The target is a ricin B lectin domain-containing protein from Talaromyces.

Target sequence: MSSVTTDDGRNTPTSSTVFDDPRGLEDYERPGLTNLGEPPSEGRTYIIRDSEAGLVLAVEEGVLNLLSQYTEDDGRIHWRCIRHHDGWYGFRNMGSGTLIGHNRQGQFVAQATNHADWEQFRVEHDPDGGYTLLVKRTDWFRFWLEPMVIDSNGQLVLAGARERGTVWKFIRVDNPI

Starting minibinder sequence: MDEIARRLFEDPRDYRDFRALMAREGPAGAKAKLQRIYRRKAARDEFKDAEQKRLLRELIAAL

Modelled complex:
């Protein structure tokens, strides 16, 4: 019973705005409008928007920031997904040409042009829909993962390996600048 | 040299991995690996403290 009207519940909003029920088909057909996001894929360009507050990652005058107001064709909020030859993800800003990474103080920045450890991420699906970004951390002969989070002051920082990272949506940009 | 390594690698897993590196690649291979680690930590200001820097330098010299 795919009642078009579907009583209500989860099934009801399917034929209008899920609503993720059609498996996100609307997202594929209307990119950039009401796109709910997709898993990031190498070579694609995305707006990276936090799931809770809707803030987007941007580089403004060389500084990594979160914006609450933006236009979708602004290259400062467009991020090219890249992959290191070892399979680690990276995200290069289309406006600045720099990669998201962290500094020694555990703050996230967009200063590097090389995809080194501090700019190497694992992307993990979150059960509530969306993705967390876990950066590669190394010492001596081991590596581990630490999540990128927006802290209580609105700053992008490393969190502890067991903490939940900020959940991001990767909204495809079909005609990146 | 073992005393230096035991003090340097506070986490037992790191010490074990160092011993495995020594067994696998010998002192020369371990020295080369530690020299690369030293340069990385120095360039990125990643030493925990001056003691860690000193101990790593001493371990490299002992190998």
């Amino acid at each position: 019973m795919s009642s078009v009207t579907t009583d209500d519940g989860r099934n009801t909003p399917t034929s209008s705005t899920v609503f993720d029920d059609p498996r996100g088909l609307e997202d594929y057909e209307r990119p950039g409008l009401t796109n709910l996001g997709e898993p990031p894929s190498e070579g694609r360009t995305y707006i990276i928007r936090d799931s809770e507050a809707g803030l987007v990652l941007a580089v403004e005058e060389g500084v990594l920031n979160l914006l609450s107001q933006y236009t979708e064709d602004d290259g400062r909020i467009h991020w090219r997904c890249i992959r290191h030859h070892d399979g680690w993800y990276g995200f290069r800003n289309m406006g600045s040409g720099t990669l998201i990474g962290h500094n020694r103080q555990g703050q996230f920045v967009a200063q590097a042009t090389n995809h080194a450890d501090w700019e190497q991420f694992r992307v993990e699906h979150d059960p509530d829909g969306g993705y967390t970004l876990l950066v590669k951390r190394t010492d001596w002969f081991r590596f581990w993962l630490e999540p990128m989070v927006i802290d209580s002051n609105g700053q992008l920082v490393l969190a502890g390996a067991r903490e939940r990272g900020t959940v991001w949506k990767f909204i495809r940009v079909d005609n990146p600048i | 040299m073992d005393e230096i390594a035991r003090r340097l690698f506070e986490d037992p897993r790191d010490y074990r991995d160092f011993r495995a590196l020594m067994a696998r690649e010998g002192p020369a291979g371990a020295k080369a690996k530690l020299q690369r680690i030293y340069r990385r930590k120095a360039a990125r200001d990643e030493f925990k403290d001056a003691e860690q820097k000193r101990l790593l330098r001493e371990l490299i010299a002992a190998l």

All structures and binding effects described here come from computed models of the complex, and none has been measured.

## Variant 1: Leu34Tyr + Arg44Leu

Against the starting design, the first template, Leu34Tyr + Arg44Leu is predicted to be severely damaging. In the template, Leu34 on helix 3 packs against the target's Phe141, and loop residue Arg44 lies against the target's Trp118. The variant cannot be placed reliably, so its contacts are unknown. A bulky tyrosine may crowd Phe141, but either swap could be responsible.

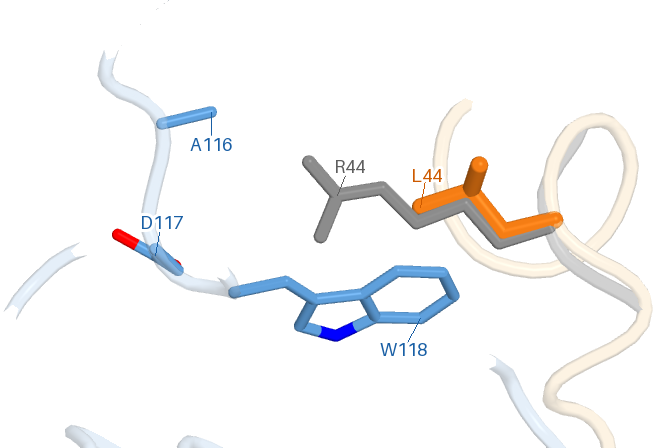
Arg44Leu, laid onto the template's pose, near target Ala116, Asp117 and Trp118; close-ups show old side chains in gray, new ones in orange and target residues in blue. In every panel, a dashed line is a polar contact in that particular model; the text counts only contacts that most of the models share.

## Variant 2: Ile37Phe + Glu46Trp

Ile37Phe + Glu46Trp outperforms the template in silico. On helix 3, Phe37 keeps the isoleucine's contacts with target Trp140 and Phe141. In the loop, Trp46 gives up the glutamate's hydrogen bond to target Trp118 but still packs against it, and also reaches Asn103 and Arg104. The broader aromatic surface plausibly repays the lost bond, though the swaps share the credit. Both are carried forward.

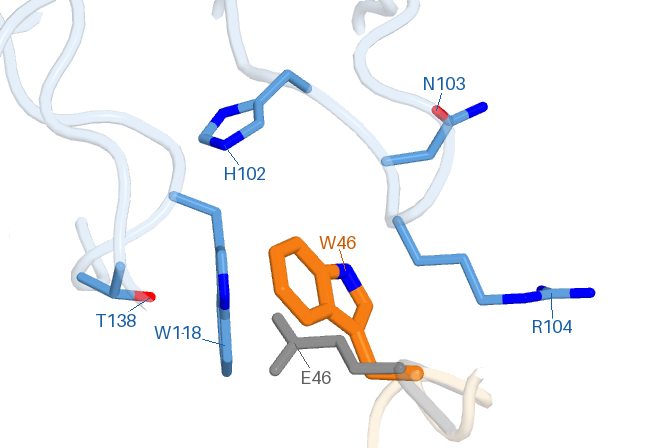
Glu46Trp, with the old binder laid onto the new pose, beside target His102, Asn103, Arg104, Trp118 and Thr138.

## Variant 3: Lys33Tyr + Lys41Met

With Lys33Tyr + Lys41Met, both on helix 3, the design is expected to be a stronger binder. Tyr33 rests on target Phe141 as the lysine did and adds a hydrogen bond to the backbone of Trp140. Met41 keeps the contact with Trp140 without carrying a charge. Less charged side chains probably suit these aromatic neighbors.

Elsewhere, binder Phe37 trades target Phe141 for Asp139, binder Arg40 meets target Trp118, and binder Asp11 and Arg13 lose touch with target Arg142. This variant becomes the template.

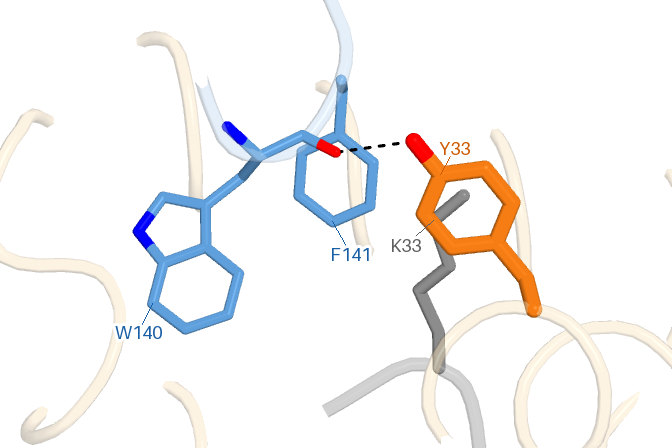
Lys33Tyr beside target Trp140 and Phe141.

## Variant 4: Trp46Ile + Leu56Thr

Trp46Ile + Leu56Thr underperforms by a wide margin in silico. The template's Trp46 spreads over target His102, Asn103, Arg104 and Trp118, while Leu56 on helix 4 touches target Trp140. No dependable binding arrangement emerges for the variant. Both replacements are smaller and beta-branched, so they may strip nonpolar cover from two areas at once. Neither is kept.

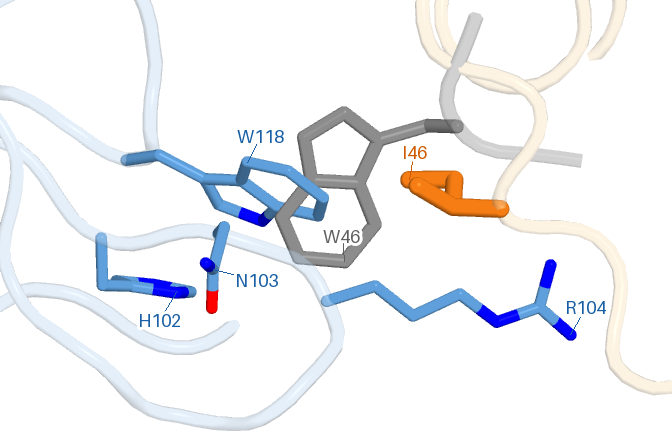
Trp46Ile near target His102, Asn103, Arg104 and Trp118.

## Variant 5: Phe9Ile + Lys48Glu

A far weaker binder is expected from Phe9Ile + Lys48Glu. Phe9, in the loop after helix 1, contacts both Trp140 and Phe141 of the target, whereas isoleucine reaches only Phe141. Binder Trp46 also loses target His102. Loop position 48 merely grazes target Arg104 with either charge, making the missing ring at position 9 the likelier cause. The template stands.

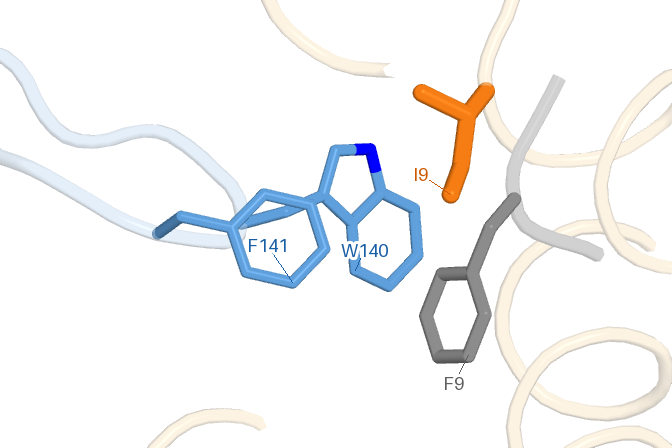
Phe9Ile next to target Trp140 and Phe141.

## Variant 6: Arg44Thr + Trp46Phe

Arg44Thr + Trp46Phe is predicted to be tolerated, performing about as well as the template. Thr44 still touches target Trp118 but forfeits the arginine's salt bridge to Glu119. The binder shifts, and Phe46 lies against target Trp118, Asp139 and Trp140, leaving His102 through Arg104. Binder Met41 gains target Asp117, Trp118 and Thr138, while binder Arg40 leaves Trp118.

Gains and losses appear to cancel, suggesting that a smaller aromatic ring can serve at position 46. The template is unchanged.

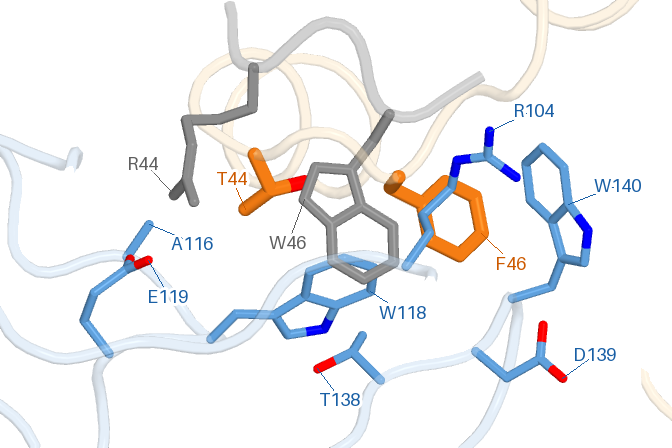
Arg44Thr + Trp46Phe among target Arg104, Ala116, Trp118, Glu119, Thr138, Asp139 and Trp140.

## Variant 7: Phe18Ile + Tyr33His + Lys48Gln

The combination Phe18Ile + Tyr33His + Lys48Gln is predicted to be highly damaging. Phe18 on helix 2 and Tyr33 both pack against target Phe141 in the template, while Lys48 is peripheral. The variant's position on the target is uncertain. Shrinking two neighbors of Phe141 could loosen its enclosure, and histidine may be too short to make the tyrosine's hydrogen bond. All three swaps are dropped.

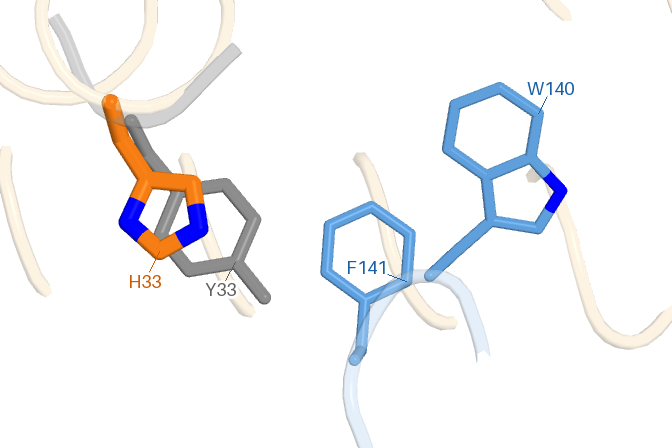
Tyr33His, laid onto the template's pose, near target Trp140 and Phe141.

## Variant 8: Tyr33Arg + Phe37Val

In silico, Tyr33Arg + Phe37Val greatly underperforms the template. It removes two rings from helix 3, one touching target Phe141 and bonded to the Trp140 backbone, the other lying on Asp139 and Trp140. No trustworthy model of the complex results. The starting design managed with lysine and isoleucine here, so rings are not obligatory, but valine may be too small or arginine poorly accommodated. The template keeps both rings.

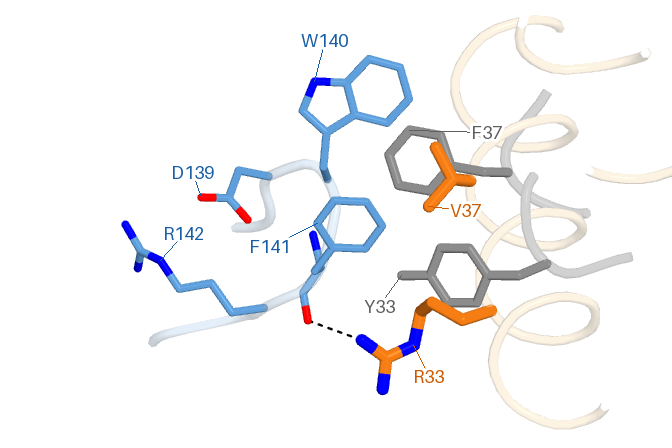
Tyr33Arg + Phe37Val near target Asp139, Trp140, Phe141 and Arg142.

## Variant 9: Arg40Tyr + Gln52Val

Arg40Tyr + Gln52Val is expected to bind much more weakly. Arg40 on helix 3 forms a salt bridge with target Asp117 and touches Trp118, while Gln52 on helix 4 rests against target Trp140. Tyrosine cannot supply the charge, and valine is shorter and less suited to a helix. With no reliable placement of the variant, both explanations remain conjecture. The swaps are discarded.

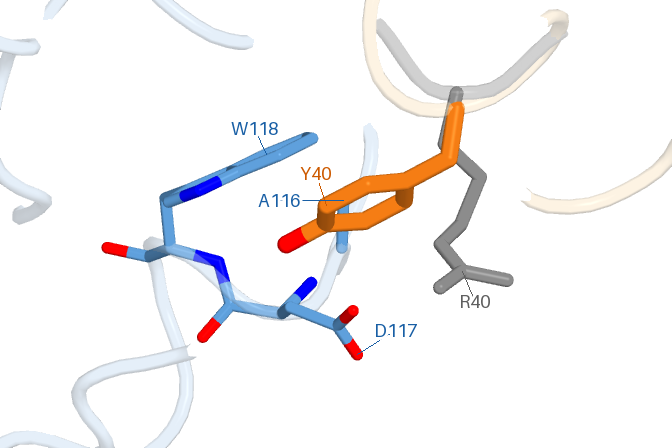
Arg40Tyr, laid onto the template's pose, near target Ala116, Asp117 and Trp118.

## Variant 10: Phe9His + Gln52Met

The predicted effect of Phe9His + Gln52Met is very damaging. Both original residues contact target Trp140, and Phe9 also meets Phe141. The model leaves the new contacts unresolved. Histidine retains a ring, but a smaller, more polar one that may be a poor partner for this hydrophobic pair. A cost from methionine cannot be excluded, and the template stays.

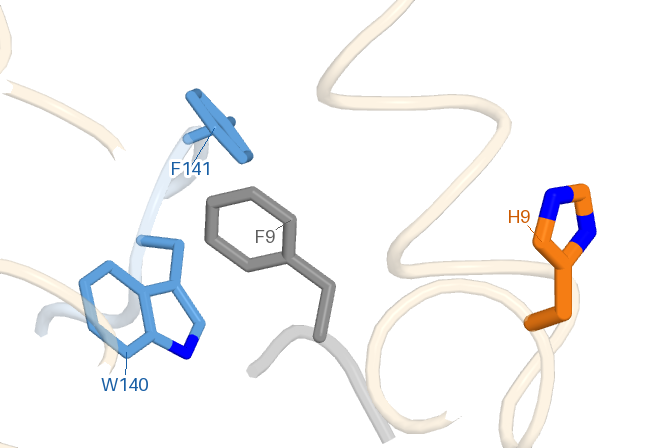
Phe9His, laid onto the template's pose, beside target Trp140 and Phe141.

## Variant 11: Pro27Ser + Ala43Pro + Arg44Tyr

Pro27Ser + Ala43Pro + Arg44Tyr is predicted to be advantageous. Arg44 offered packing on target Trp118 and a salt bridge to Glu119. Tyr44 packs against Ala116, Trp118 and Glu119, and hydrogen-bonds to Glu119 and the backbone of Asp117 and Trp118. Binder Met41 gains target Asp117, Trp118 and Thr138, although Arg40 leaves target Trp118 and Trp46 leaves target His102 and Asn103.

Positions 27, on helix 3, and 43, in the loop, make no lasting target contact before or after. Tyrosine's mix of flat surface and hydrogen bonding is the most evident explanation, but Pro43 might also help by stiffening the loop. All three swaps enter the template.

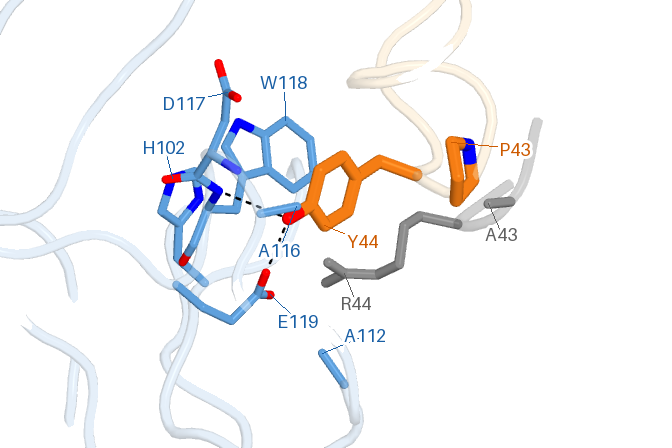
Ala43Pro + Arg44Tyr with target His102, Ala112, Ala116, Asp117, Trp118 and Glu119.

## Variant 12: Tyr44Ser + Lys48Tyr

Tyr44Ser + Lys48Tyr is expected to be a weaker binder. Of the tyrosine's network at position 44, serine retains only the contact with target Trp118. Tyr48 now packs against target Arg104, and binder Asp45 gains a hydrogen bond to that residue's backbone, but these additions apparently fall short. A hydroxyl seems insufficient without the ring's reach and surface. The template retains Tyr44 and Lys48.

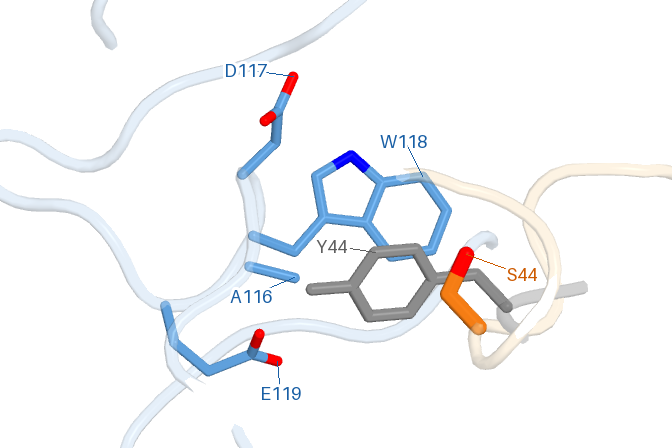
Tyr44Ser beside target Ala116, Asp117, Trp118 and Glu119.

## Variant 13: Phe9Leu + Phe37Ile

Phe9Leu + Phe37Ile underperforms heavily in silico. Two rings flanking target Trp140 become aliphatic chains, and the complex can no longer be modelled with confidence. Isoleucine served at position 37 in the starting design, which directs suspicion toward Leu9. Isoleucine, histidine and leucine at position 9 have all accompanied large losses, although always alongside another swap. Both phenylalanines stay.

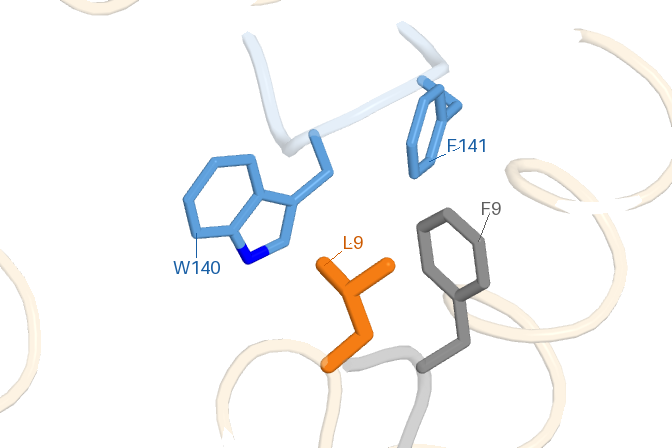
Phe9Leu near target Trp140 and Phe141.

## Variant 14: Leu8Phe + Asp17Trp

Leu8Phe + Asp17Trp is predicted to be strongly damaging. Leu8 on helix 1 touches target Trp140, while Asp17 on helix 2 touches Phe141 and forms a salt bridge with Arg142. The variant yields no credible docked structure. Tryptophan cannot make that bridge, and either larger ring may overfill an already well-packed site. Neither swap is adopted.

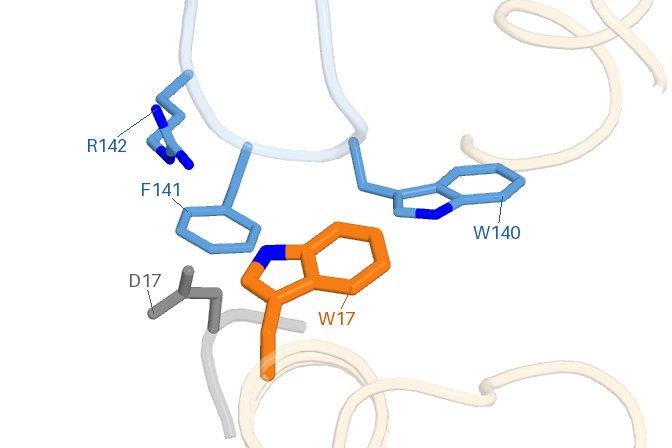
Asp17Trp near target Trp140, Phe141 and Arg142.

## Variant 15: Arg36Asp + Arg57Lys

Arg36Asp + Arg57Lys outperforms the template in silico. Neither position 36 on helix 3 nor position 57 on helix 4 touches the target consistently, before or after, so the contacts do not explain the gain. An indirect effect of the binder's lower positive charge is possible. Both swaps are carried forward.

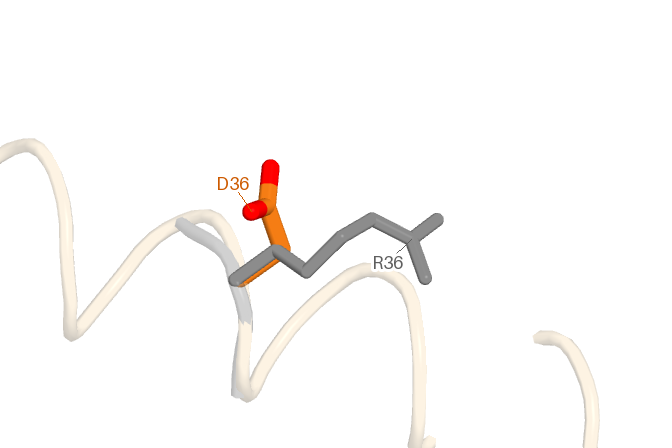
Arg36Asp, with no target residue close enough to be drawn.

## Variant 16: Arg40Tyr + Tyr44Asp

With Arg40Tyr + Tyr44Asp, a much weaker binder is expected. Tyr40 exchanges the salt bridge to target Asp117 for packing on Ala116. Asp44 loses the tyrosine's packing and hydrogen bonds and puts a negative charge near target Glu119. Binder Phe37 also loses target Asp139. Removing a positive charge and adding a negative one probably both suit this acidic stretch poorly. The template is retained.

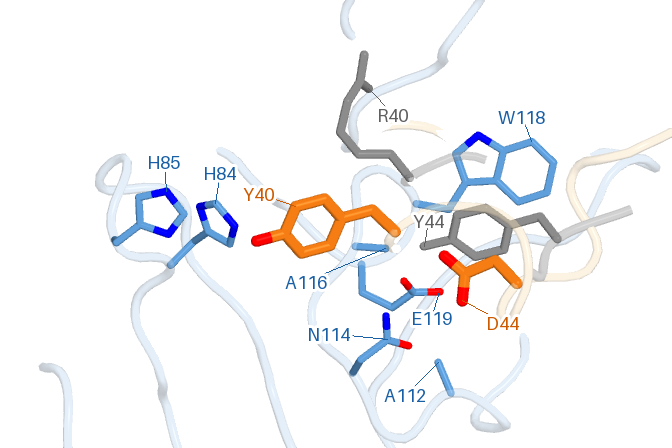
Arg40Tyr + Tyr44Asp with target His84, His85, Ala112, Asn114, Ala116, Trp118 and Glu119.

## Variant 17: Leu8Ala + Phe47Leu

Leu8Ala + Phe47Leu is predicted to be very damaging. Ala8 no longer reaches target Trp140. The backbone of loop residue Phe47 hydrogen-bonds to target Arg104, which Leu47 only brushes. Binder Trp46 also loses its contact with target Asp139 and its hydrogen bond to the Thr138 backbone.

New contacts from binder Asp14, Phe37 and Lys48, to target Phe141, Thr138 and Arg104 respectively, evidently do not compensate. Phe47's side chain may help hold the loop in shape, though its effect cannot be separated from that of Leu8. Neither swap is kept.

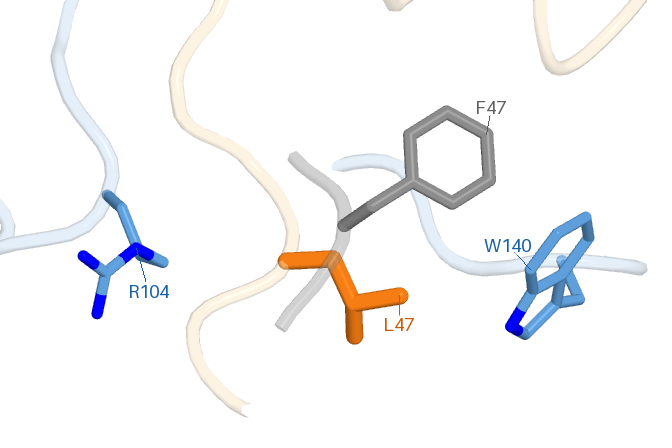
Phe47Leu near target Arg104 and Trp140.

## The resulting design

The best design overall is variant 15, which is predicted to bind far better than the start, with a confidently modelled interface. It carries Pro27Ser + Lys33Tyr + Arg36Asp + Ile37Phe + Lys41Met + Ala43Pro + Arg44Tyr + Glu46Trp + Arg57Lys.

Final sequence: MDEIARRLFEDPRDYRDFRALMAREGSAGAKAYLQDFYRRMAPYDWFKDAEQKRLLKELIAAL

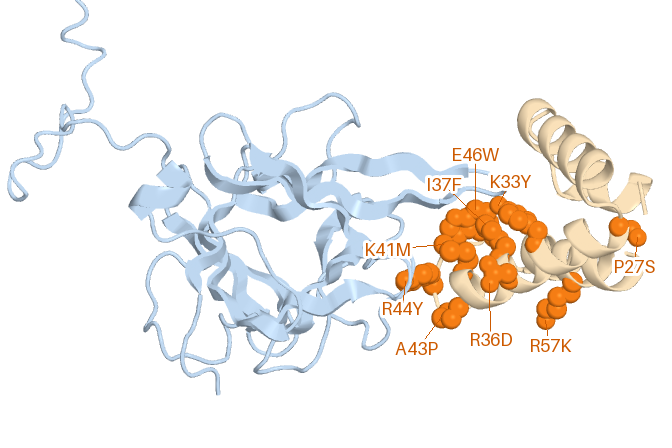
The whole final complex, with the target in pale blue, the binder in pale orange and side chains that differ from the start as orange spheres.

## What this target wants from a binder

The predictions favor a close, largely nonpolar enclosure of the target's Trp140 and Phe141. Binder Leu8, Phe37, Gln52 and Leu56 contact Trp140, while Phe18, Leu21 and Leu34 cover Phe141. Phe9 and Tyr33 span both, with the tyrosine adding a hydrogen bond to the target backbone. Position 9 appears particularly dependent on phenylalanine, and position 8 on a medium-sized aliphatic chain.

Around target Trp118, the models favor a flexible, uncharged methionine at binder position 41, tyrosine at 44 for both packing and hydrogen bonding, and an aromatic ring at 46. Tryptophan is preferred there only tentatively, since phenylalanine was tolerated in one pairing. The backbone of binder residues 46 and 47 anchors this loop to target Arg104.

At the edges, the favored charges are complementary: binder Asp14 and Asp17 face target Arg142, and binder Arg40 faces target Asp117.

The predictions argue against shrinking the side chains around Trp140 and Phe141, adding bulk at positions 8, 17 or 34, giving up the salt bridges at 17 and 40, or placing an acid at 44 beside target Glu119. Because every variant combined swaps, these preferences are firmer for groups of residues than for any single position.